Side-chain replacements in a minibinder against a Bradyrhizobium EAL domain-containing protein

The target was an EAL domain-containing protein from Bradyrhizobium, or possibly one domain of it: MVDLTAETARLMKVTEAIVAELDRQGVAEAVADLGFDPLEVARVVIRAADVNLVPISRAADLMHLTDTPAETARLTKVAEAIVREMNRQGVADTLEDQDFAVMELARVVIRAADGEVVPFRRPYS

The starting binder was: SVSREELERGLRRVERAVREELGTGPEARELLEAMKEFLIRIWEKYPQFFHILVERFIRMIRQ

Structure prediction before any mutation:
Amino acid sequence: MVDLTAETARLMKVTEAIVAELDRQGVAEAVADLGFDPLEVARVVIRAADVNLVPISRAADLMHLTDTPAETARLTKVAEAIVREMNRQGVADTLEDQDFAVMELARVVIRAADGEVVPFRRPYS
Amino acid sequence: SVSREELERGLRRVERAVREELGTGPEARELLEAMKEFLIRIWEKYPQFFHILVERFIRMIRQ
Repeated sequence: MVDLTAETARLMKVTEAIVAELDRQGVAEAVADLGFDPLEVARVVIRAADVNLVPISRAADLMHLTDTPAETARLTKVAEAIVREMNRQGVADTLEDQDFAVMELARVVIRAADGEVVPFRRPYS
Repeated sequence: SVSREELERGLRRVERAVREELGTGPEARELLEAMKEFLIRIWEKYPQFFHILVERFIRMIRQ
């Protein structure tokens, strides 16, 4: 039961990060109208992020690149899982038409999955 | 948008599922409180996702 509670809390945190980023990028209503399930995306993100636990740099919002190949590989793996799940759910074309930045989503969900609190800089990136 | 009545109904459905599947002990109460706080935030900020997340939580609990 303790594992279920902790896993569910993590899942809720990642799910909230997903819906917040969809809202920030202006696509939340469009994908919700298509029946998009952000909880399932959170599950696949957590699975992908947990394969390799290389920390992701929290450089300031002005950062431009991840400096290490391992950080880039983890971000890429999570982004691929997101795109695969968004394709499976039938929302990928809609997101492409609206220039949705999937790498930004991958970054915020990895931070949420790692248990990080947004460090003082507000608001969302 | 989701009405307050719909919010209350969704929260009651989740509470029932938790009580039936996980009981009323302290760990189940802790989980239920966290789920309710989360769903209230979704209702307030991202109401378009409220109904689907209620259904998915119920499905998850009853697995």

Every structure described here, and every gain, loss or lack of change in binding, was computed rather than measured.

Candidate 1. L22G+F38K+F49R+M60K was predicted to weaken binding greatly relative to the starting design, the first incumbent. Binder Phe49 had nestled among target Val19, Ala28, Val31, Ala32 and Pro38, and Phe38 had covered target Met12, Thr15 and Glu16. Leu22 had met target Leu4, while Met60 only grazed the surface. No reliable bound arrangement emerged, plausibly because charged side chains are costly to bury where aromatic rings had fitted.

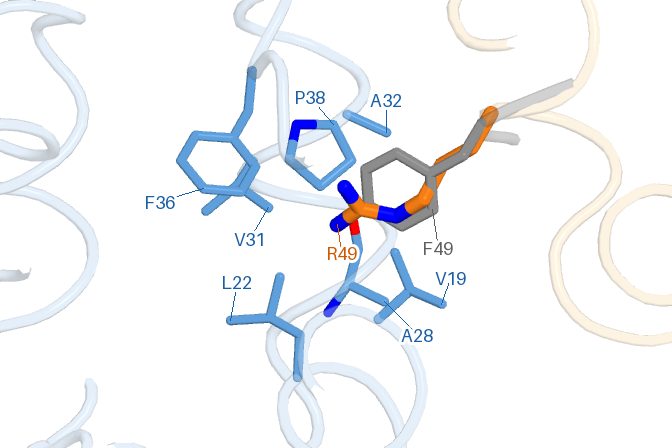
F49R laid onto the earlier design's pose, with the old side chain gray, the new one orange and target residues, including Val19, Val31 and Pro38, blue. The close-ups each come from a single predicted structure, whose polar contacts are dashed; only those that persist from model to model count as bonds in the text.

Candidate 2. R56F+F57W was far less likely to bind, by the model. In the binder's third helix, Arg56 had formed a salt bridge with target Asp37, and Phe57 had rested against target Met12 and Leu39. The candidate could not be placed with confidence. Asp37 may have missed its polar partner, or the adjacent large rings may have crowded the interface.

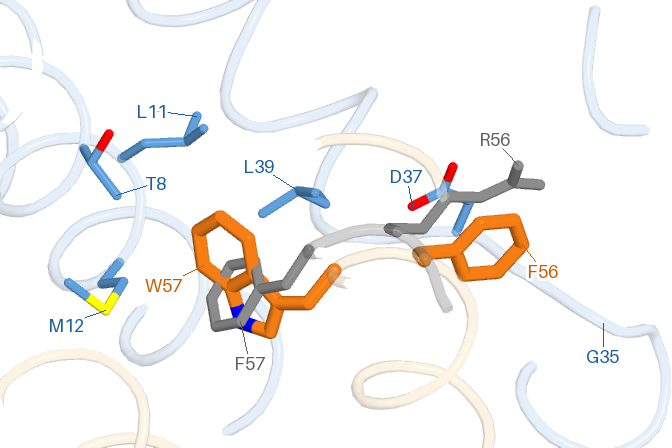
R56F+F57W beside target Met12, Asp37 and Leu39.

Candidate 3. Q48F+R56E was expected to hurt. Binder position 48 moved from target Ala32 to Ala28 and Glu29, and binder Ile52 picked up target Gly35. Glu56 still reached target Asp37 and Leu39, but the salt bridge had become a pairing of two negative charges. Repulsion was a likely cause, although the phenylalanine could have contributed.

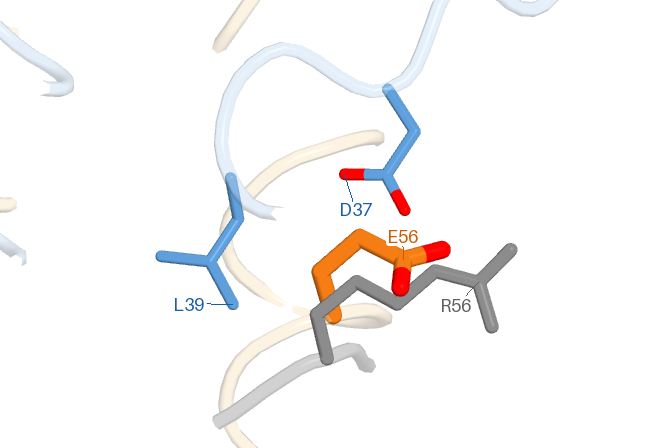
R56E with target Asp37 and Leu39.

Candidate 4. Y46L+L53V was predicted to be strongly deleterious. Tyr46, in the loop between the binder's second and third helices, had lain across target Val19, Ala20 and Asp23, and Leu53 had touched target Thr15 and Pro38. Both replacements were smaller and perhaps left these surfaces poorly covered, but there was no trustworthy complex to inspect.

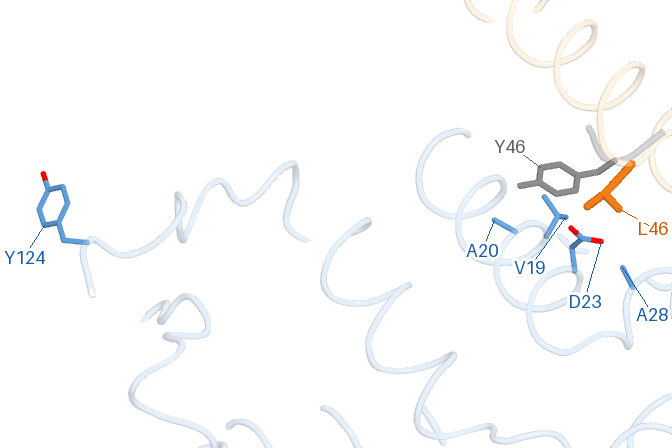
Y46L near target Val19, Ala20 and Asp23.

Candidate 5. With E27D+F49L+L53F+F57N, predicted binding diminished sharply. Binder Glu27 had touched target Met1, while Phe49, Leu53 and Phe57 had formed a nonpolar stripe along the third helix, facing target residues that included Val19, Pro38 and Leu39. The model found no convincing placement. Reshaping the stripe and ending it with a polar asparagine probably spoiled the fit, though no single replacement could be blamed.

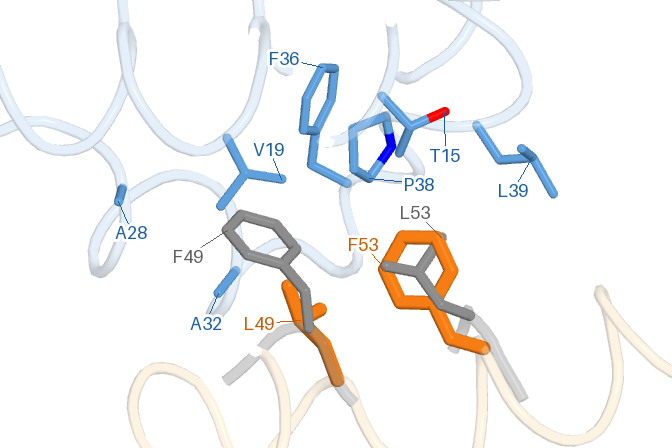
F49L+L53F among target Thr15, Val19, Ala32 and Pro38.

Candidate 6. R56S+F57L was predicted to strengthen binding, and it became the incumbent. Binder Ser56 made a hydrogen bond to target Asp37 in place of the old salt bridge and stayed against Leu39. Leu57 kept the contacts with target Met12 and Leu39. Elsewhere, binder Arg59 now formed a salt bridge with Asp37, and Ile52 reached target Gly35 and Phe36. The smaller side chains may have let the helix settle against this target loop while still satisfying the aspartate.

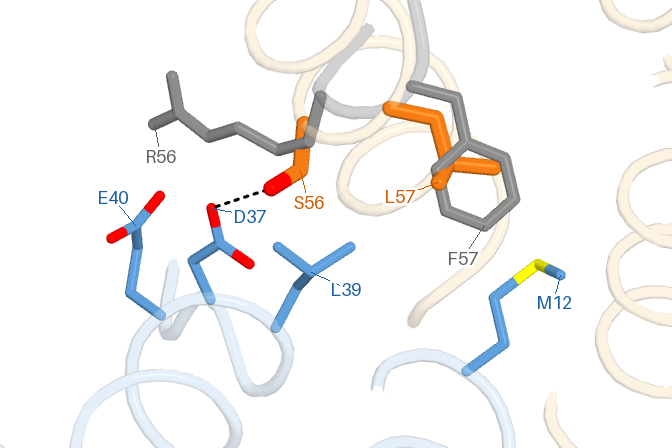
R56S+F57L facing target Met12, Asp37 and Leu39.

Candidate 7. L22R+A34E was predicted to be about neutral and was not kept. Binder Arg22 leaned on target Leu4 as the leucine had, and Glu34, like the alanine, only brushed target Met12. These positions probably lay near enough to the rim for the new charges to remain in water.

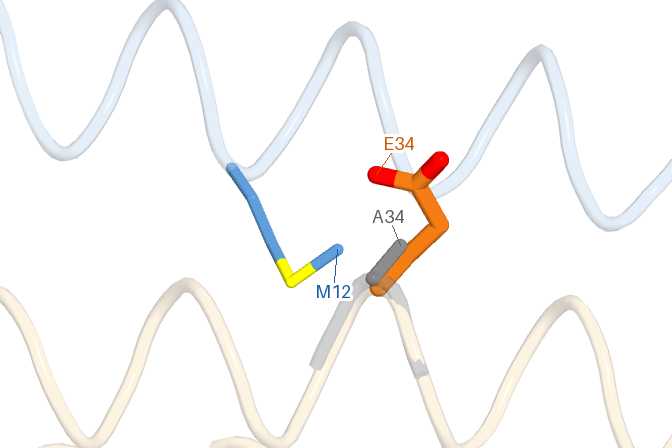
A34E next to target Met12.

Candidate 8. By the model, L31T+Y46M made the design less likely to bind. Binder Leu31 had rested on target Thr5 and Thr8, whereas threonine offered only a hydrogen bond to Thr5. Met46 retained target Val19 and Asp23 but lost Ala20. The new hydrogen bond apparently did not repay the lost packing.

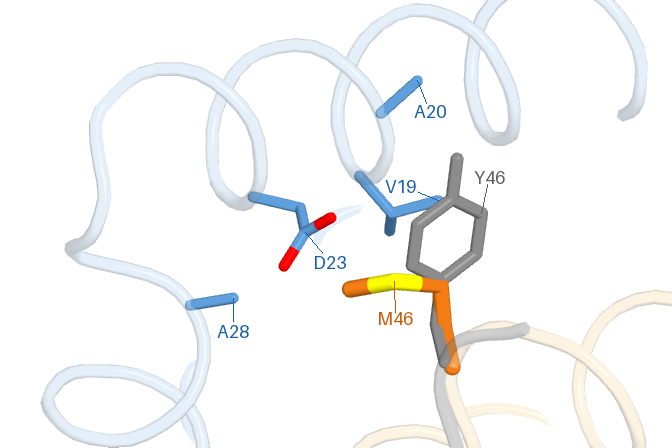
Y46M alongside target Val19, Ala20 and Asp23.

Candidate 9. L57F+M60I was expected to hurt considerably. The restored binder Phe57 met target Met12 and Leu39, just as leucine had. Position 60 left target Thr8 and Arg43 for Leu39, and binder Arg59 gained a salt bridge with target Glu40. The contacts did not readily explain so large a drop. Extra bulk at 57, or a branched isoleucine lacking methionine's reach, may have been responsible.

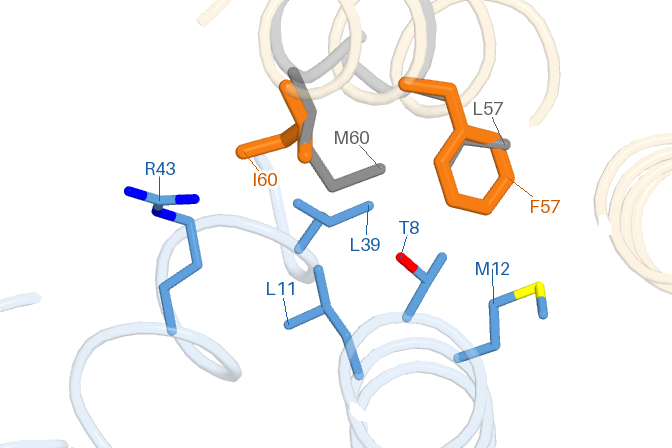
L57F+M60I with target Thr8, Met12, Leu39 and Arg43.

Candidate 10. Y46M+F49Q was predicted to diminish binding severely. Binder Gln49 hydrogen-bonded to the backbone of target Ala32 and Phe36, but of the ring's nonpolar partners it kept only Ala32. Met46 moved from target Ala20 and Asp23 toward Ala28 and Ala32, and the binder shifted. Its Ile42 and Lys45 gained target Val19, and Lys45 paired with Asp23, while its Phe38, Ile52 and Leu53 lost target Glu16, Phe36 and Thr15, respectively. This suggested that the aromatic pair had held the binder in register.

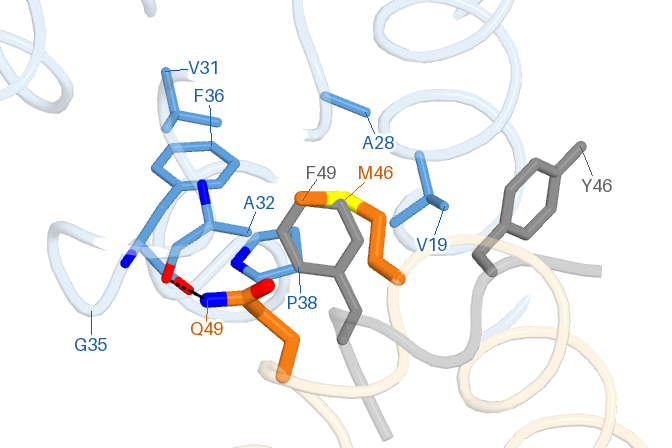
Y46M+F49Q amid target Val19, Ala28, Ala32 and Phe36.

Candidate 11. Q48E+I52Q was predicted to be beneficial, and both replacements were carried forward. Binder Glu48 stayed on target Ala28 and Ala32, though its charge now lay near the likewise negative Asp23. Gln52 kept target Asp37 while giving up Gly35 and Phe36. An amide may suit the neighborhood of an aspartate better than isoleucine does, but the contacts alone did not account for the gain.

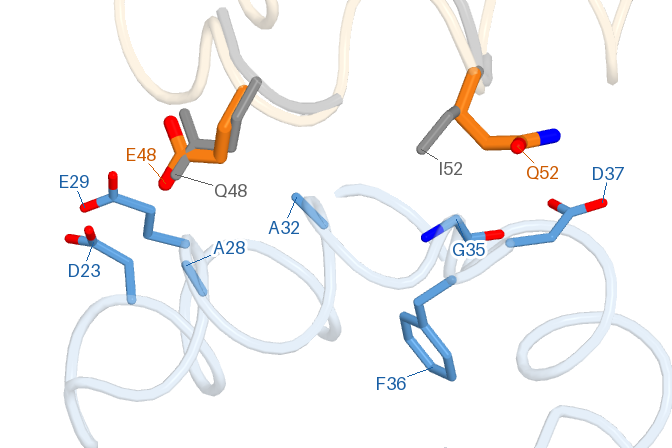
Q48E+I52Q near target Asp23, Ala28, Ala32 and Asp37.

Candidate 12. M35I+F38Y+E44I+E48Q was much less likely to bind than the new incumbent, by the model. Binder Ile35 held target Met12 and added Thr8, Tyr38 kept target Met12 and Thr15, and position 44 still had no lasting contact. Gln48 retained target Ala32 but lost Ala28. These modest differences left the cause unclear, with a partly buried hydroxyl at 38 and branching at 35 among the possibilities.

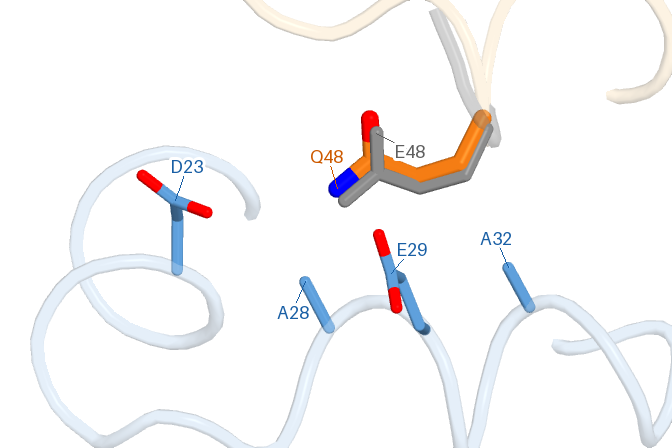
E48Q beside target Asp23, Ala28 and Ala32.

Candidate 13. For M35W+M60I, the prediction was a large weakening of binding. Binder Trp35 added target Thr8 to its Met12 contact, Ile60 exchanged Thr8 for Leu39 while keeping Arg43, and binder Leu53 also reached Leu39. Isoleucine at 60 had lost target Thr8 in candidate 9 too, which cast suspicion on it, although it was never tried alone and the tryptophan may have been too bulky.

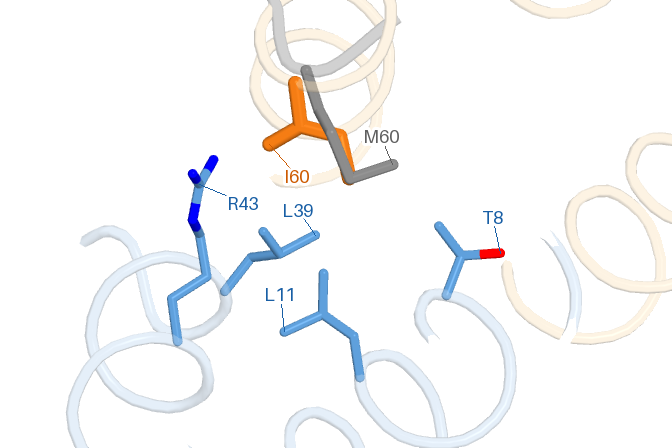
M60I among target Thr8, Leu11, Leu39 and Arg43.

Candidate 14. E30R+L53F was predicted to be highly deleterious. Binder Glu30 had lain against target Thr5, which the arginine scarcely reached. Phe53 kept target Thr15 and Pro38 and extended to Val19. Touching more residues need not mean fitting better, and the ring may have crowded a space that leucine already filled, although the loosened contact at 30 could also have mattered.

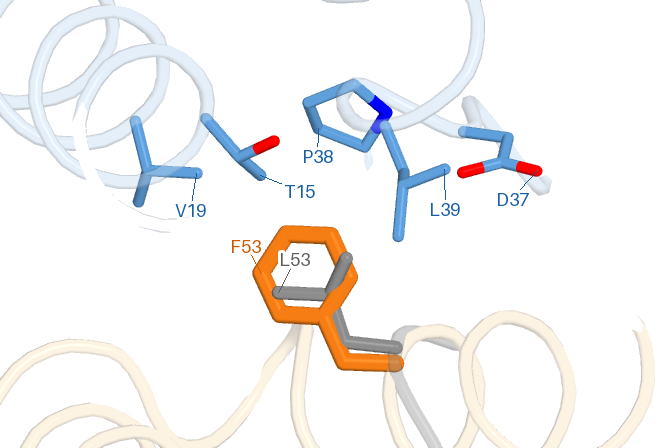
L53F facing target Thr15, Val19 and Pro38.

Candidate 15. E48Q+Q52K was expected to hurt. Binder Gln48 again lost target Ala28, Lys52 touched target Asp37 without forming a salt bridge, and binder Leu53 gained target Leu39. Removing a like charge and adding an opposite one thus brought no net reward. Together with candidates 11 and 12, this hinted that glutamate suited position 48, though it never changed alone.

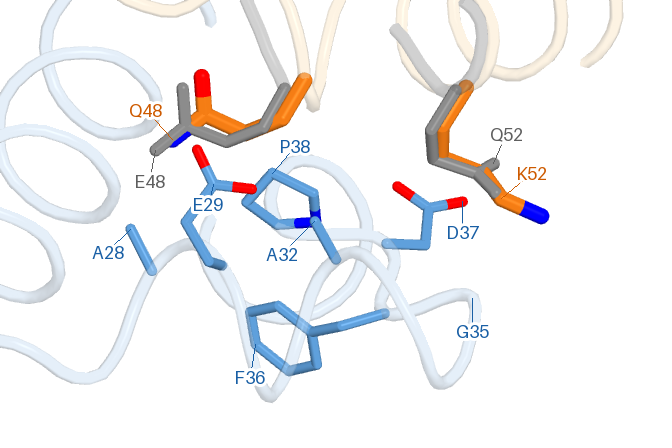
E48Q+Q52K with target Ala28, Ala32 and Asp37.

Candidate 16. V18I+G25S+Y46H+F50Y was predicted to boost binding and took over as the incumbent. Binder His46 preserved the tyrosine's contacts with target Val19, Ala20 and Asp23, consistent with a flat, partly polar ring suiting that mixed surface. Binder positions 18, 25 and 50 made no persistent target contact before or after. They may have acted through the binder's own fold, so the gain could not be assigned to histidine.

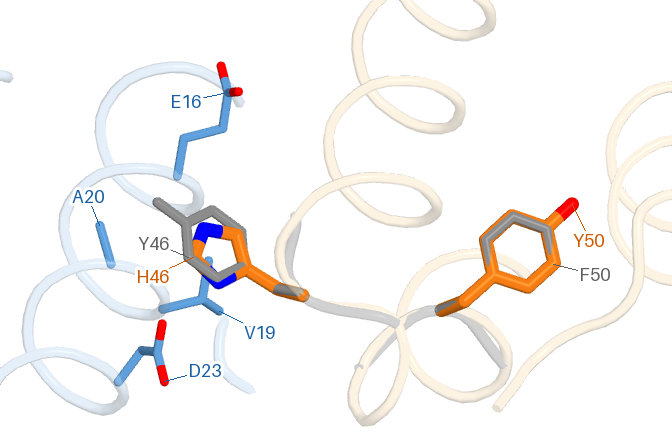
Y46H+F50Y shown with target Glu16, Val19, Ala20 and Asp23.

Candidate 17. R41W+Q52Y left the design far less likely to bind, by the model. Binder Arg41 had made a salt bridge with target Glu16, and Gln52 had sat against target Asp37. No dependable complex was obtained. Large aromatic rings were presumably poor substitutes beside these acidic residues, particularly with the charge pair gone.

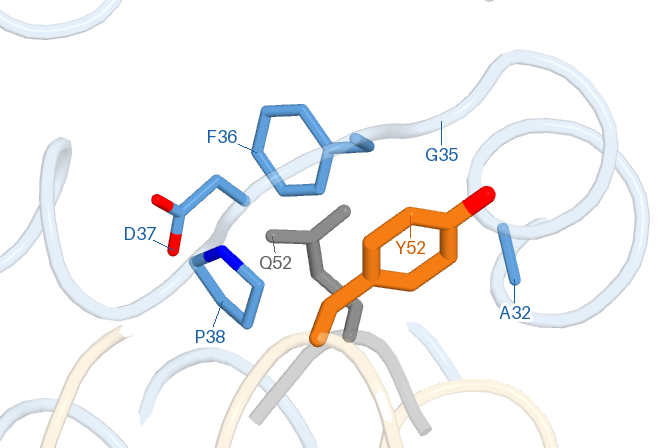
Q52Y next to target Gly35, Phe36 and Asp37.

The best design was candidate 16, which combined R56S+F57L, Q48E+I52Q and V18I+G25S+Y46H+F50Y. By the model, it was far more likely to bind than the starting design, and its interface was predicted with confidence.

Its sequence was: SVSREELERGLRRVERAIREELGTSPEARELLEAMKEFLIRIWEKHPEFYHQLVESLIRMIRQ

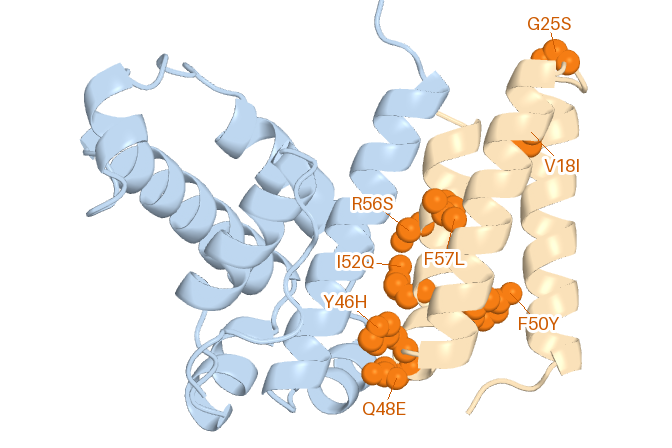
The whole final complex, with the target pale blue, the binder pale orange and side chains that differ from the start as orange spheres.

The predictions favored a binder with a closely fitted nonpolar center. Its Phe49 lay among target Val19, Ala28, Val31, Ala32 and Pro38, Phe38 and Met35 covered target Met12, Leu53 met target Thr15 and Pro38, and Leu57 met target Leu39. Leu31 and a flexible Met60 extended this surface, and a ring at 46, histidine or tyrosine, spanned target Val19, Ala20 and Asp23. Around the center, the predictions favored polar partners for acidic residues: binder Arg41 for target Glu16, and Gln52, a small Ser56 and Arg59 for target Asp37. Binder Glu48 was accepted despite a nearby like charge, and positions 22 and 34 tolerated charged side chains.

The disfavored designs put charged or strongly polar groups in the center, an acid at 56, aliphatic chains at 46, isoleucine at 60, or large rings at 35, 41, 52, 53 or 56. Because replacements always came in groups, each of these preferences remained an inference about its position.